Engineer: The surface my minibinder covers is a strand and adjoining loop, plus the edge of a helix, on an FMN-binding protein from Microbacteriaceae.

The target is: MITPPGSPSGPATGYRDGTYTAIGWYGSLPSHHDVTLTIEDDTVTAVEITTPAEDETSLGYQQRFAAALPQAIVGRNIDELAVDRLAGSSGCSEGFMNALAKIKDDAAS

My 91-residue starting design is: SSEEEIKEAMSLMKEIDSEMAKYFGIHFEPHIPMKEQIEEAFAKNPNISPENIRKVIAFLEKLLEKAKGLEYVRKQIEFLISFLKKVLAER

Co-folded model of the target and the binder:
């Protein structure tokens, strides 16, 4: 792939523009959230994430994670996302990254 | 459907939690990965019975058959089996 002068640095193209949903499993019993991403020009332009946990502790982590996630990833290249302990949650971050992997597989040409 | 997949996965993981509680006194926190919890639990209780470990391995191997198509659940079961076999081998 040849990068023209003035182009932003980025990974190889290959993600179809669109809106994708995947289950992000994490934790032990099992925790999950559904992640919906909108991709345009390999960039995340929108995100929605659910907070389905029934126990109070897990729900609290999910709600804080969901509140923090858009600011952390919207406007960023999908291949540069590295969410590890966002909003203090390694579990929710793992779930997000698991869902992201599925979405990238789905969106790849 | 994803609703059915979620229900089935949660049911299987509840069976695992019950078995771990029964034989090892371990209760998983749902939001924390098993690997982050089980090592601390075993370190706190190093005298966990080899016979109970073998029983739980047998249970997990049977449960793995039920988890066809549930990739995350299968990975959790495979992790637990591998961990428990490693604990047995170090005796």
């Amino acid at each position: 792939m040849i990068t023209p002068p003035g182009s932003p640095s980025g990974p190889a193209t290959g993600y179809r523009d669109g809106t994708y949903t995947a289950i992000g499993w994490y934790g032990s019993l099992p925790s999950h959230h559904d992640v919906t991403l909108t991709i345009e020009d390999d960039t995340v332009t929108a995100v929605e994430i659910t907070t389905p946990a029934e126990d109070e502790t897990s729900l609290g982590y999910q709600q804080r994670f969901a509140a923090a996630l858009p600011q952390a990833i919207v406007g960023r290249n999908i291949d540069e996302l590295a969410v590890d302990r966002l909003a203090g949650s390694s579990g929710c971050s793992e779930g997000f990254m698991n869902a992201l992997a599925k979405i990238k597989d789905d969106a790849a040409s | 459907s994803s609703e059915e997949e979620i229900k089935e996965a949660m049911s299987l993981m509840k069976e695992i939690d019950s078995e771990m509680a029964k034989y090892f006194g371990i209760h998983f926190e749902p939001h924390i990965p098993m690997k982050e919890q089980i090592e601390e639990a075993f370190a706190k209780n190093p005298n966990i019975s080899p016979e109970n470990i073998r029983k739980v391995i047998a249970f997990l191997e049977k449960l793995l058959e039920k988890a066809k198509g549930l990739e995350y659940v299968r990975k959790q079961i495979e992790f637990l089996i591998s961990f428990l076999k490693k604990v047995l081998a170090e005796r």

Analyst: The binder's first helix lies across target Ile23, Trp25, Leu29 and Pro30. A binder loop runs past target Ser28, and binder Tyr72 reaches in from the fourth helix. All structures and outcomes here are model predictions, untested by experiment.

Engineer: Each step builds on the current lead, initially this design. What happens to binding with S2V/M13L/I32H?

Analyst: It likely goes down. Binder Val2 still touches target Ile23, Leu13 keeps methionine's contacts with target Leu29 and Pro30, and binder His32 adds a backbone hydrogen bond to target Ser28. These contacts don't explain the decline.

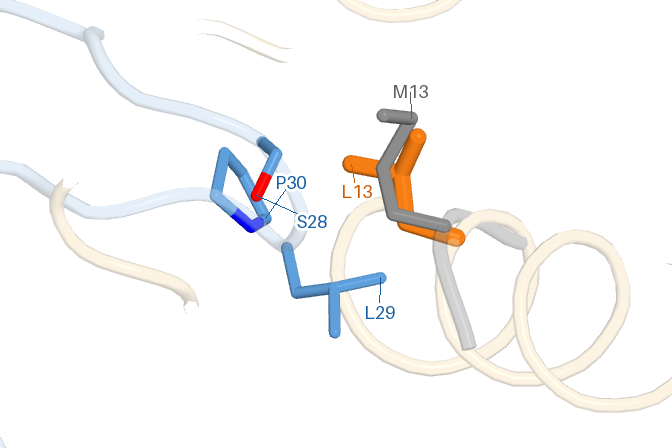
M13L beside target Ser28, Leu29 and Pro30, with the old side chain gray, the new one orange and target residues blue. In every panel, a dashed line is a polar contact in that particular model; the description keeps to bonds found in a majority of the models.

Engineer: If the binder carried P30Q/H31P, would binding get stronger?

Analyst: No, it is predicted to weaken. In the lead, binder Pro30 hydrogen-bonds through its backbone to target Ser28 and Ser31, while binder His31 rests against target Ser58 and Tyr61. The variant has no reliable placement. Shifting a rigid proline along the loop may distort it.

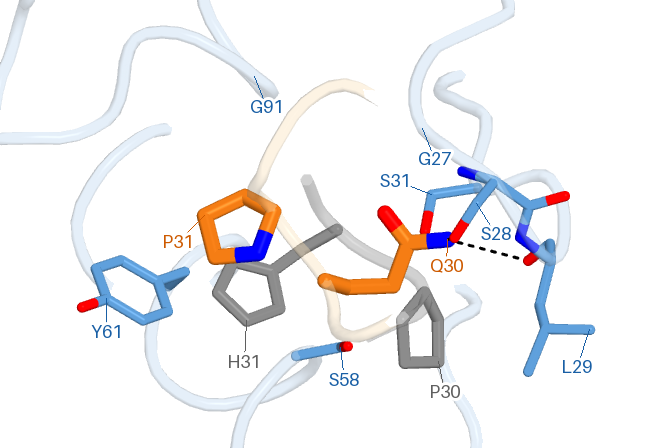
P30Q/H31P near target Ser28, Ser31, Ser58 and Tyr61.

Engineer: Does D17E/P30G improve binding?

Analyst: No, predicted binding is worse. Binder Glu17 loses aspartate's contact with target Leu29. Binder Gly30 keeps the bond to target Ser31 but lets go of Ser28 and Leu29, and binder Gln76 loses its bond to target Gly27. Glycine may leave the loop too flexible, though neither swap is isolated.

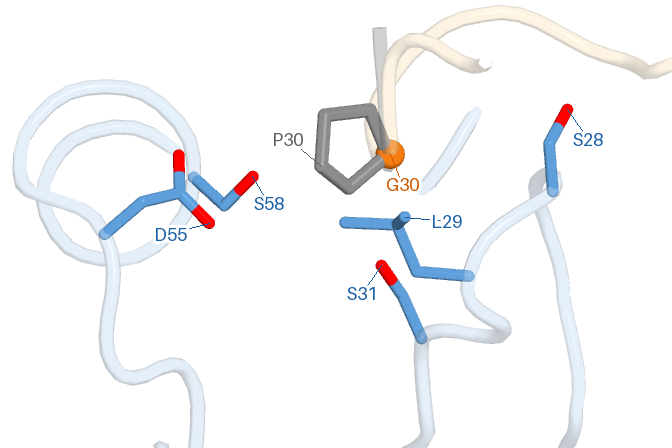
P30G near target Ser28, Leu29 and Ser31.

Engineer: Would ordering S2F/I6S/Y72S give me a better binder?

Analyst: No, likely a far worse one. In the lead, binder Ser2 and Ile6 cover target Ile23, while Tyr72 lies against target Trp25, Tyr26 and Pro30 and hydrogen-bonds to the Gly27 backbone. The variant's position is uncertain, perhaps because the new serines offer so little nonpolar surface.

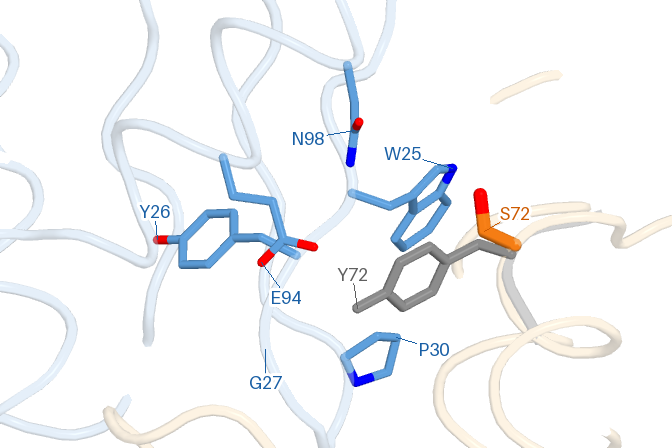
Y72S, overlaid on the earlier design's pose, near target Trp25, Tyr26 and Gly27.

Engineer: After Y72L alone, how well does it bind?

Analyst: Probably less well than before, with no dependable bound arrangement. Leucine is hydrophobic but lacks tyrosine's ring and hydroxyl, suggesting that this site rewards aromatic packing, the bond to target Gly27, or both.

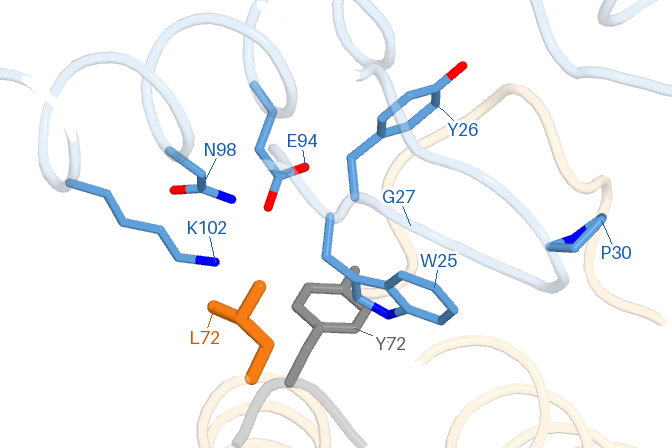
Y72L near target Trp25, Tyr26, Gly27 and Pro30.

Engineer: Is I6P/M10K/Y72R tolerated without loss of affinity?

Analyst: No, predicted affinity is lost. The original side chains cover target Trp25 and Pro30, and their replacements can't be placed reliably. Proline may disrupt the first helix, and arginine may suit tyrosine's largely nonpolar site poorly.

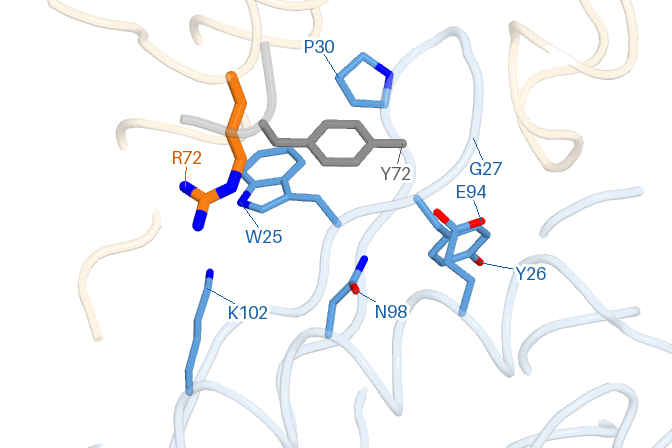
Y72R near target Trp25, Tyr26 and Pro30.

Engineer: What happens to binding in the S2Y variant?

Analyst: It likely stays put, so the lead stands. At the binder's tip, Tyr2 keeps the contact with target Ile23 and adds a hydrogen bond to target Asp34. Binder Gln76 loses its bond to target Gly27, possibly offsetting that.

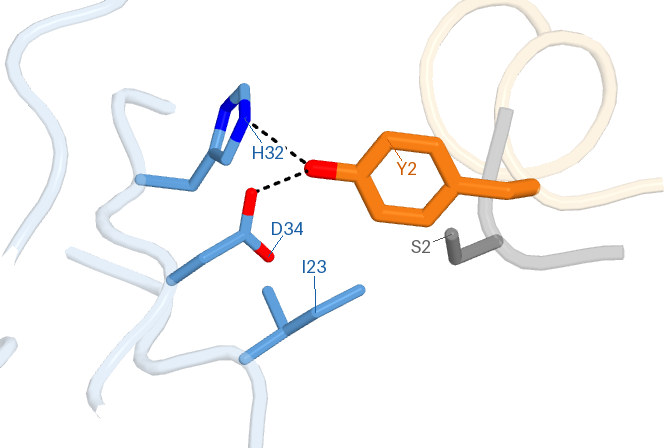
S2Y near target Ile23, His32 and Asp34.

Engineer: If the binder carried A9I/M10K/M34Y, would it bind more strongly?

Analyst: Yes, it is predicted to, and this becomes the current lead. Binder Ile9 reaches target Pro30 as well as Trp25, plausibly filling space that alanine leaves empty. Binder Lys10 still touches target Pro30, and Tyr34, in the second helix, still meets target Ser28. Binder Pro33 gains target Ser90 and Glu94, while binder Ile6, Asp17 and Glu29 each give up a contact. No single swap can take the credit.

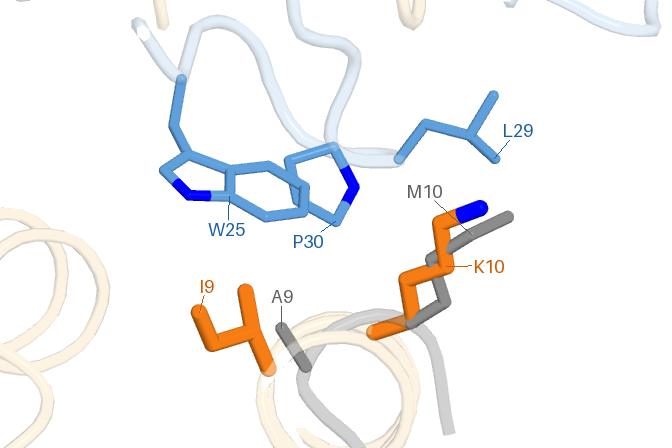
A9I/M10K near target Trp25, Leu29 and Pro30.

Engineer: Does M13I improve binding?

Analyst: No, it likely makes binding far worse. Binder Met13 lies against target Ser28 and Pro30 in the lead, whereas the variant finds no convincing fit. Isoleucine branches near the backbone and may not follow the target loop as flexible methionine can.

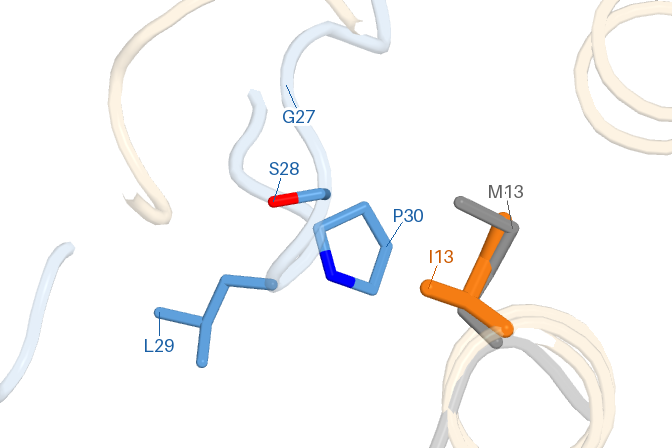
M13I near target Ser28, Leu29 and Pro30.

Engineer: Would ordering H31Y/Y34Q get me a better binder?

Analyst: No, a much worse one is expected. Binder His31 touches target Tyr61 and binder Tyr34 touches target Ser28 in the lead. With both changed, the docking is too uncertain to show which matters.

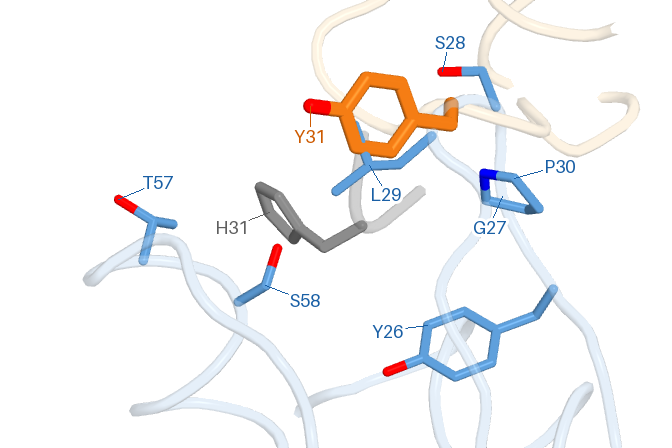
H31Y, overlaid on the earlier design's pose, near target Ser28, Thr57 and Ser58.

Engineer: After I9W, how well does it bind?

Analyst: Probably less well. Binder Trp9 keeps target Trp25, but both it and Lys10 lose target Pro30, although binder Glu29 regains its backbone bond to target Ser28. Tryptophan may be too bulky to sit where isoleucine does.

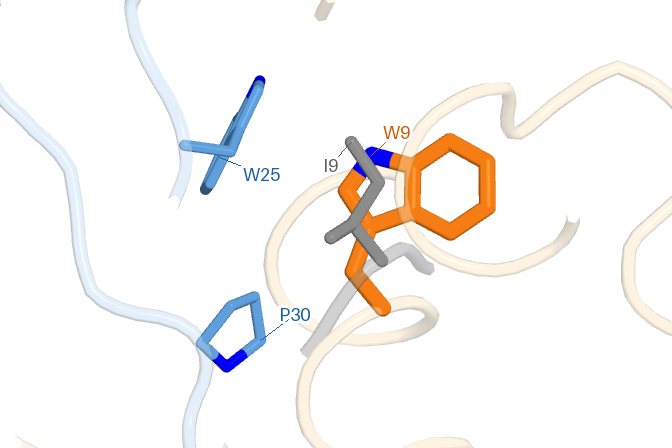
I9W beside target Trp25 and Pro30.

Engineer: Is F28Q tolerated without loss of affinity?

Analyst: Yes, with predicted affinity about unchanged, though the swap isn't kept. In the binder loop, Phe28 only grazes target Ser28 and glutamine settles against it, while binder Pro33 loses target Glu94. The ring seems dispensable.

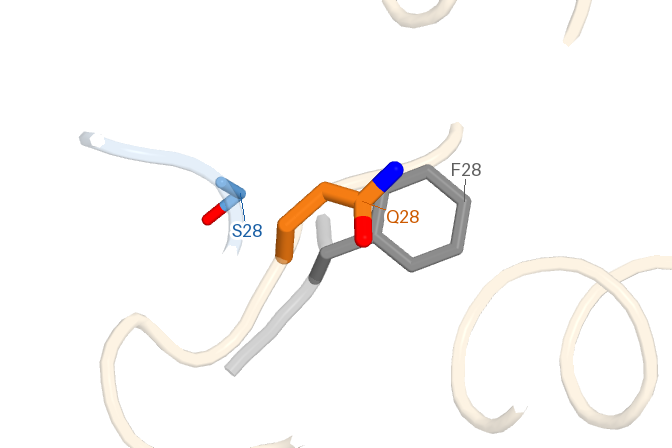
F28Q beside target Ser28.

Engineer: What happens to binding with Y34Q alone?

Analyst: It likely drops sharply, even with binder His31 intact. Tyrosine leans on target Ser28, while the glutamine variant has no trustworthy placement. Since methionine also makes that contact, the position may need a large, less polar side chain.

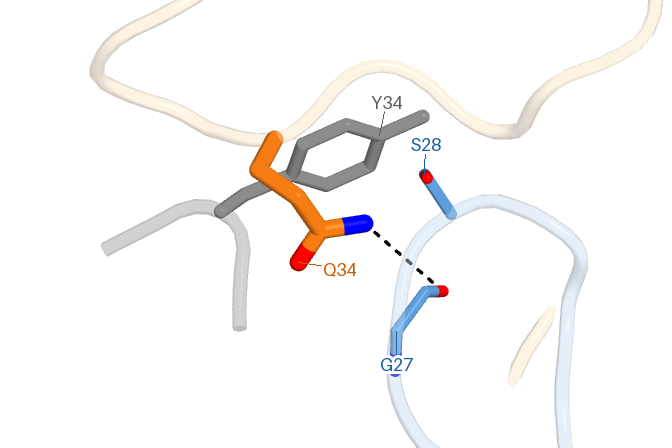
Y34Q near target Gly27 and Ser28.

Engineer: If the binder carried H27K, would binding get stronger?

Analyst: Yes, much stronger by prediction, making this the current lead. Neither histidine nor lysine at this loop position steadily touches the target. Binder Asp17 gains target Ser28, while binder Lys10 and Pro33 lose target Pro30 and Glu94, respectively. Charge or loop shape might contribute, but the contacts don't explain the gain.

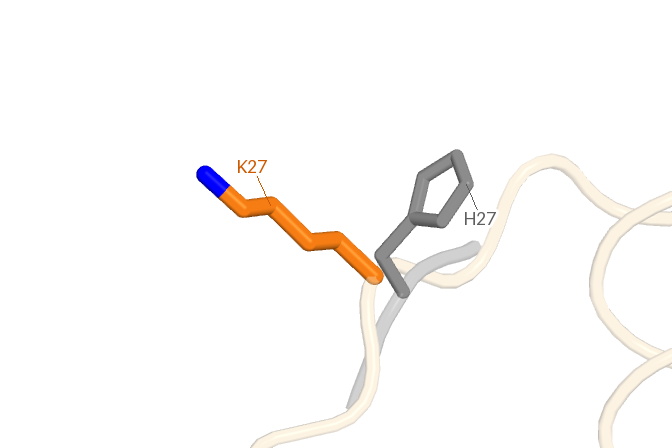
H27K, with no target residue close enough to be drawn.

Engineer: Does M13Q/P30A improve binding?

Analyst: No, modelled binding is far worse. Binder Gln13 keeps target Pro30 but loses Ser28, and binder Ala30 trades a backbone bond to target Ser31 for one to Ser28. Binder Asp17, His31 and Pro33 also shed contacts. Added polarity and a looser loop could both play a part.

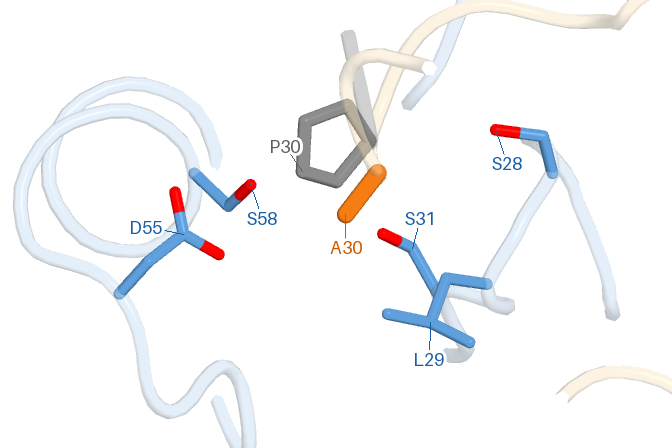
P30A near target Ser28, Leu29 and Ser31.

Engineer: Would ordering I9L/E36K give me a better binder than I have now?

Analyst: No, probably a far worse one. Binder Leu9 touches target Trp25 and Pro30 just as isoleucine does. In the second helix, binder Glu36 only brushes target Ser90, but lysine there brings positive charge close to target Arg85. Repulsion is a plausible cause, though leucine isn't cleared.

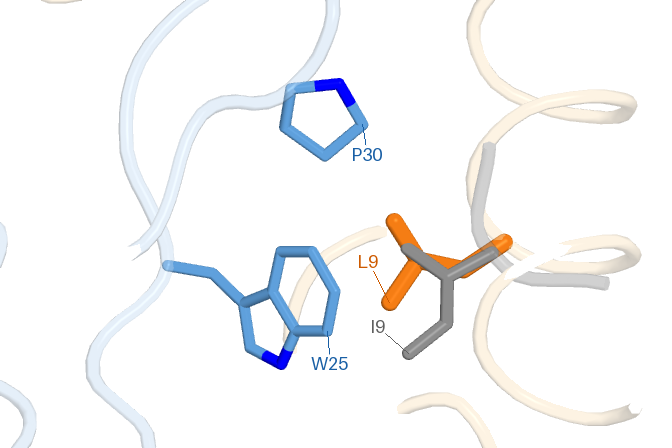
I9L beside target Trp25 and Pro30.

Engineer: After I6K/P33T, how well does it bind?

Analyst: Probably better than before, and both swaps join the current lead. Binder Lys6 keeps target Trp25 and adds His32, perhaps using its long hydrocarbon stem. Binder Pro33 touches target Ser90 and Gly91, whereas threonine meets Ser90 and Glu94 and makes a backbone hydrogen bond to Ser90. Binder Pro30 shifts from target Leu29 and Ser31 to Thr57 and Ser58. The loop may seat better, but either swap could be responsible.

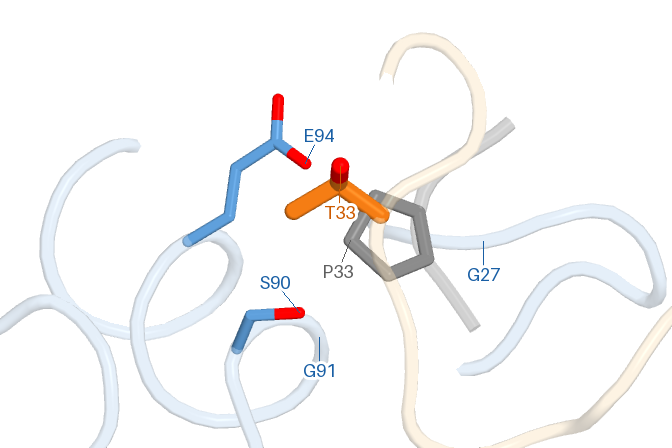
P33T near target Ser90, Gly91 and Glu94.

Engineer: Is E71D tolerated without loss of affinity?

Analyst: Yes, computed affinity is about the same, and the lead stands. Binder Glu71, in the fourth helix, scarcely reaches target Lys102, so the shorter aspartate probably gives up little by falling out of touch.

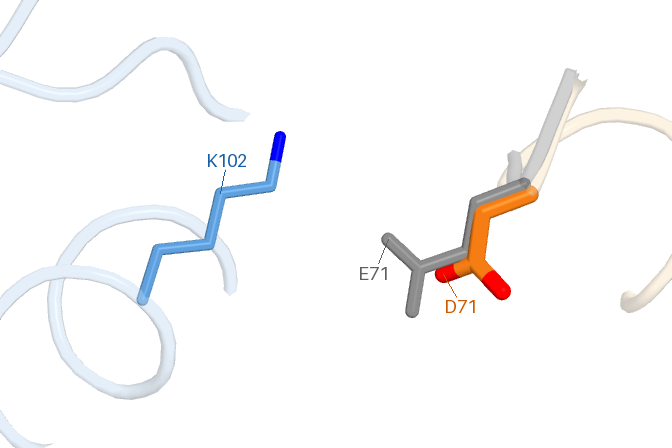
E71D near target Lys102.

Engineer: What happens to binding in the M13F/F28N/I32H variant?

Analyst: It likely goes down. Binder Phe13 keeps target Ser28 and Pro30, Asn28 only skims target Ser28 where phenylalanine rests on it, and binder position 32 stays marginal. Binder Gln37 gains a hydrogen bond to target Ser28, but binder Lys10 and Asp17 lose their contacts. The ring at position 13 may nudge the first helix away.

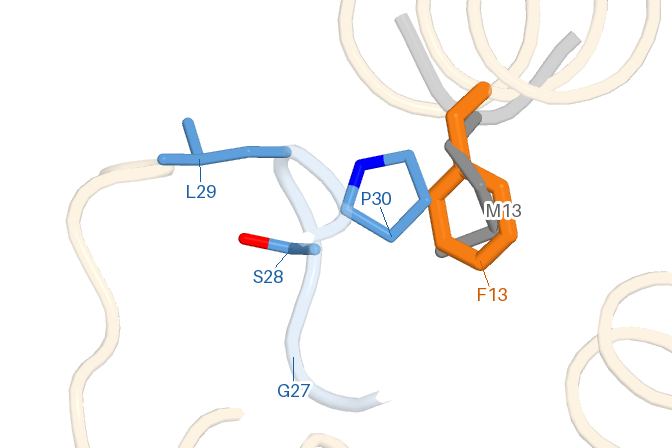
M13F near target Ser28, Leu29 and Pro30.

Engineer: Which design is best overall?

Analyst: The one carrying I6K/A9I/M10K/H27K/P33T/M34Y. It is predicted to bind far better than the start, with a confidently modelled interface.

Its sequence is: SSEEEKKEIKSLMKEIDSEMAKYFGIKFEPHITYKEQIEEAFAKNPNISPENIRKVIAFLEKLLEKAKGLEYVRKQIEFLISFLKKVLAER

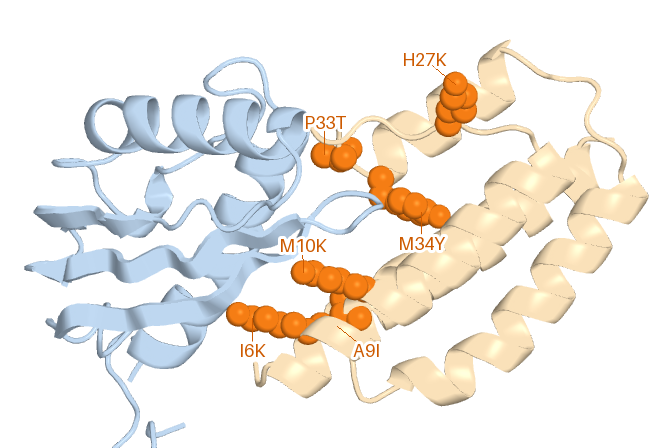
The whole final complex, with the target pale blue, the binder pale orange and side chains that differ from the start as orange spheres.

Engineer: What does this target want from a binder?

Analyst: The predictions favor well-fitted nonpolar cover over target Trp25 and Pro30, supplied by binder Ile9, flexible Met13 and Tyr72, which also bonds to the target Gly27 backbone. Binder Lys6 and Lys10 can border that patch. Against target Gly27 and Ser28, they favor a large side chain such as binder Tyr34.

In the binder loop, they favor Lys27, despite its lack of steady contact, along with Pro30, His31 and Thr33. The latter two make backbone hydrogen bonds to the target's Ser89 to Gly91 stretch. Nearby, binder Glu36 forms a salt bridge with target Arg85 in the final design.

Single swaps argue against tryptophan at binder position 9, isoleucine at 13, glutamine at 34 and leucine at 72. Combined swaps suggest, less firmly, keeping binder Pro30 and avoiding positive charge beside target Arg85.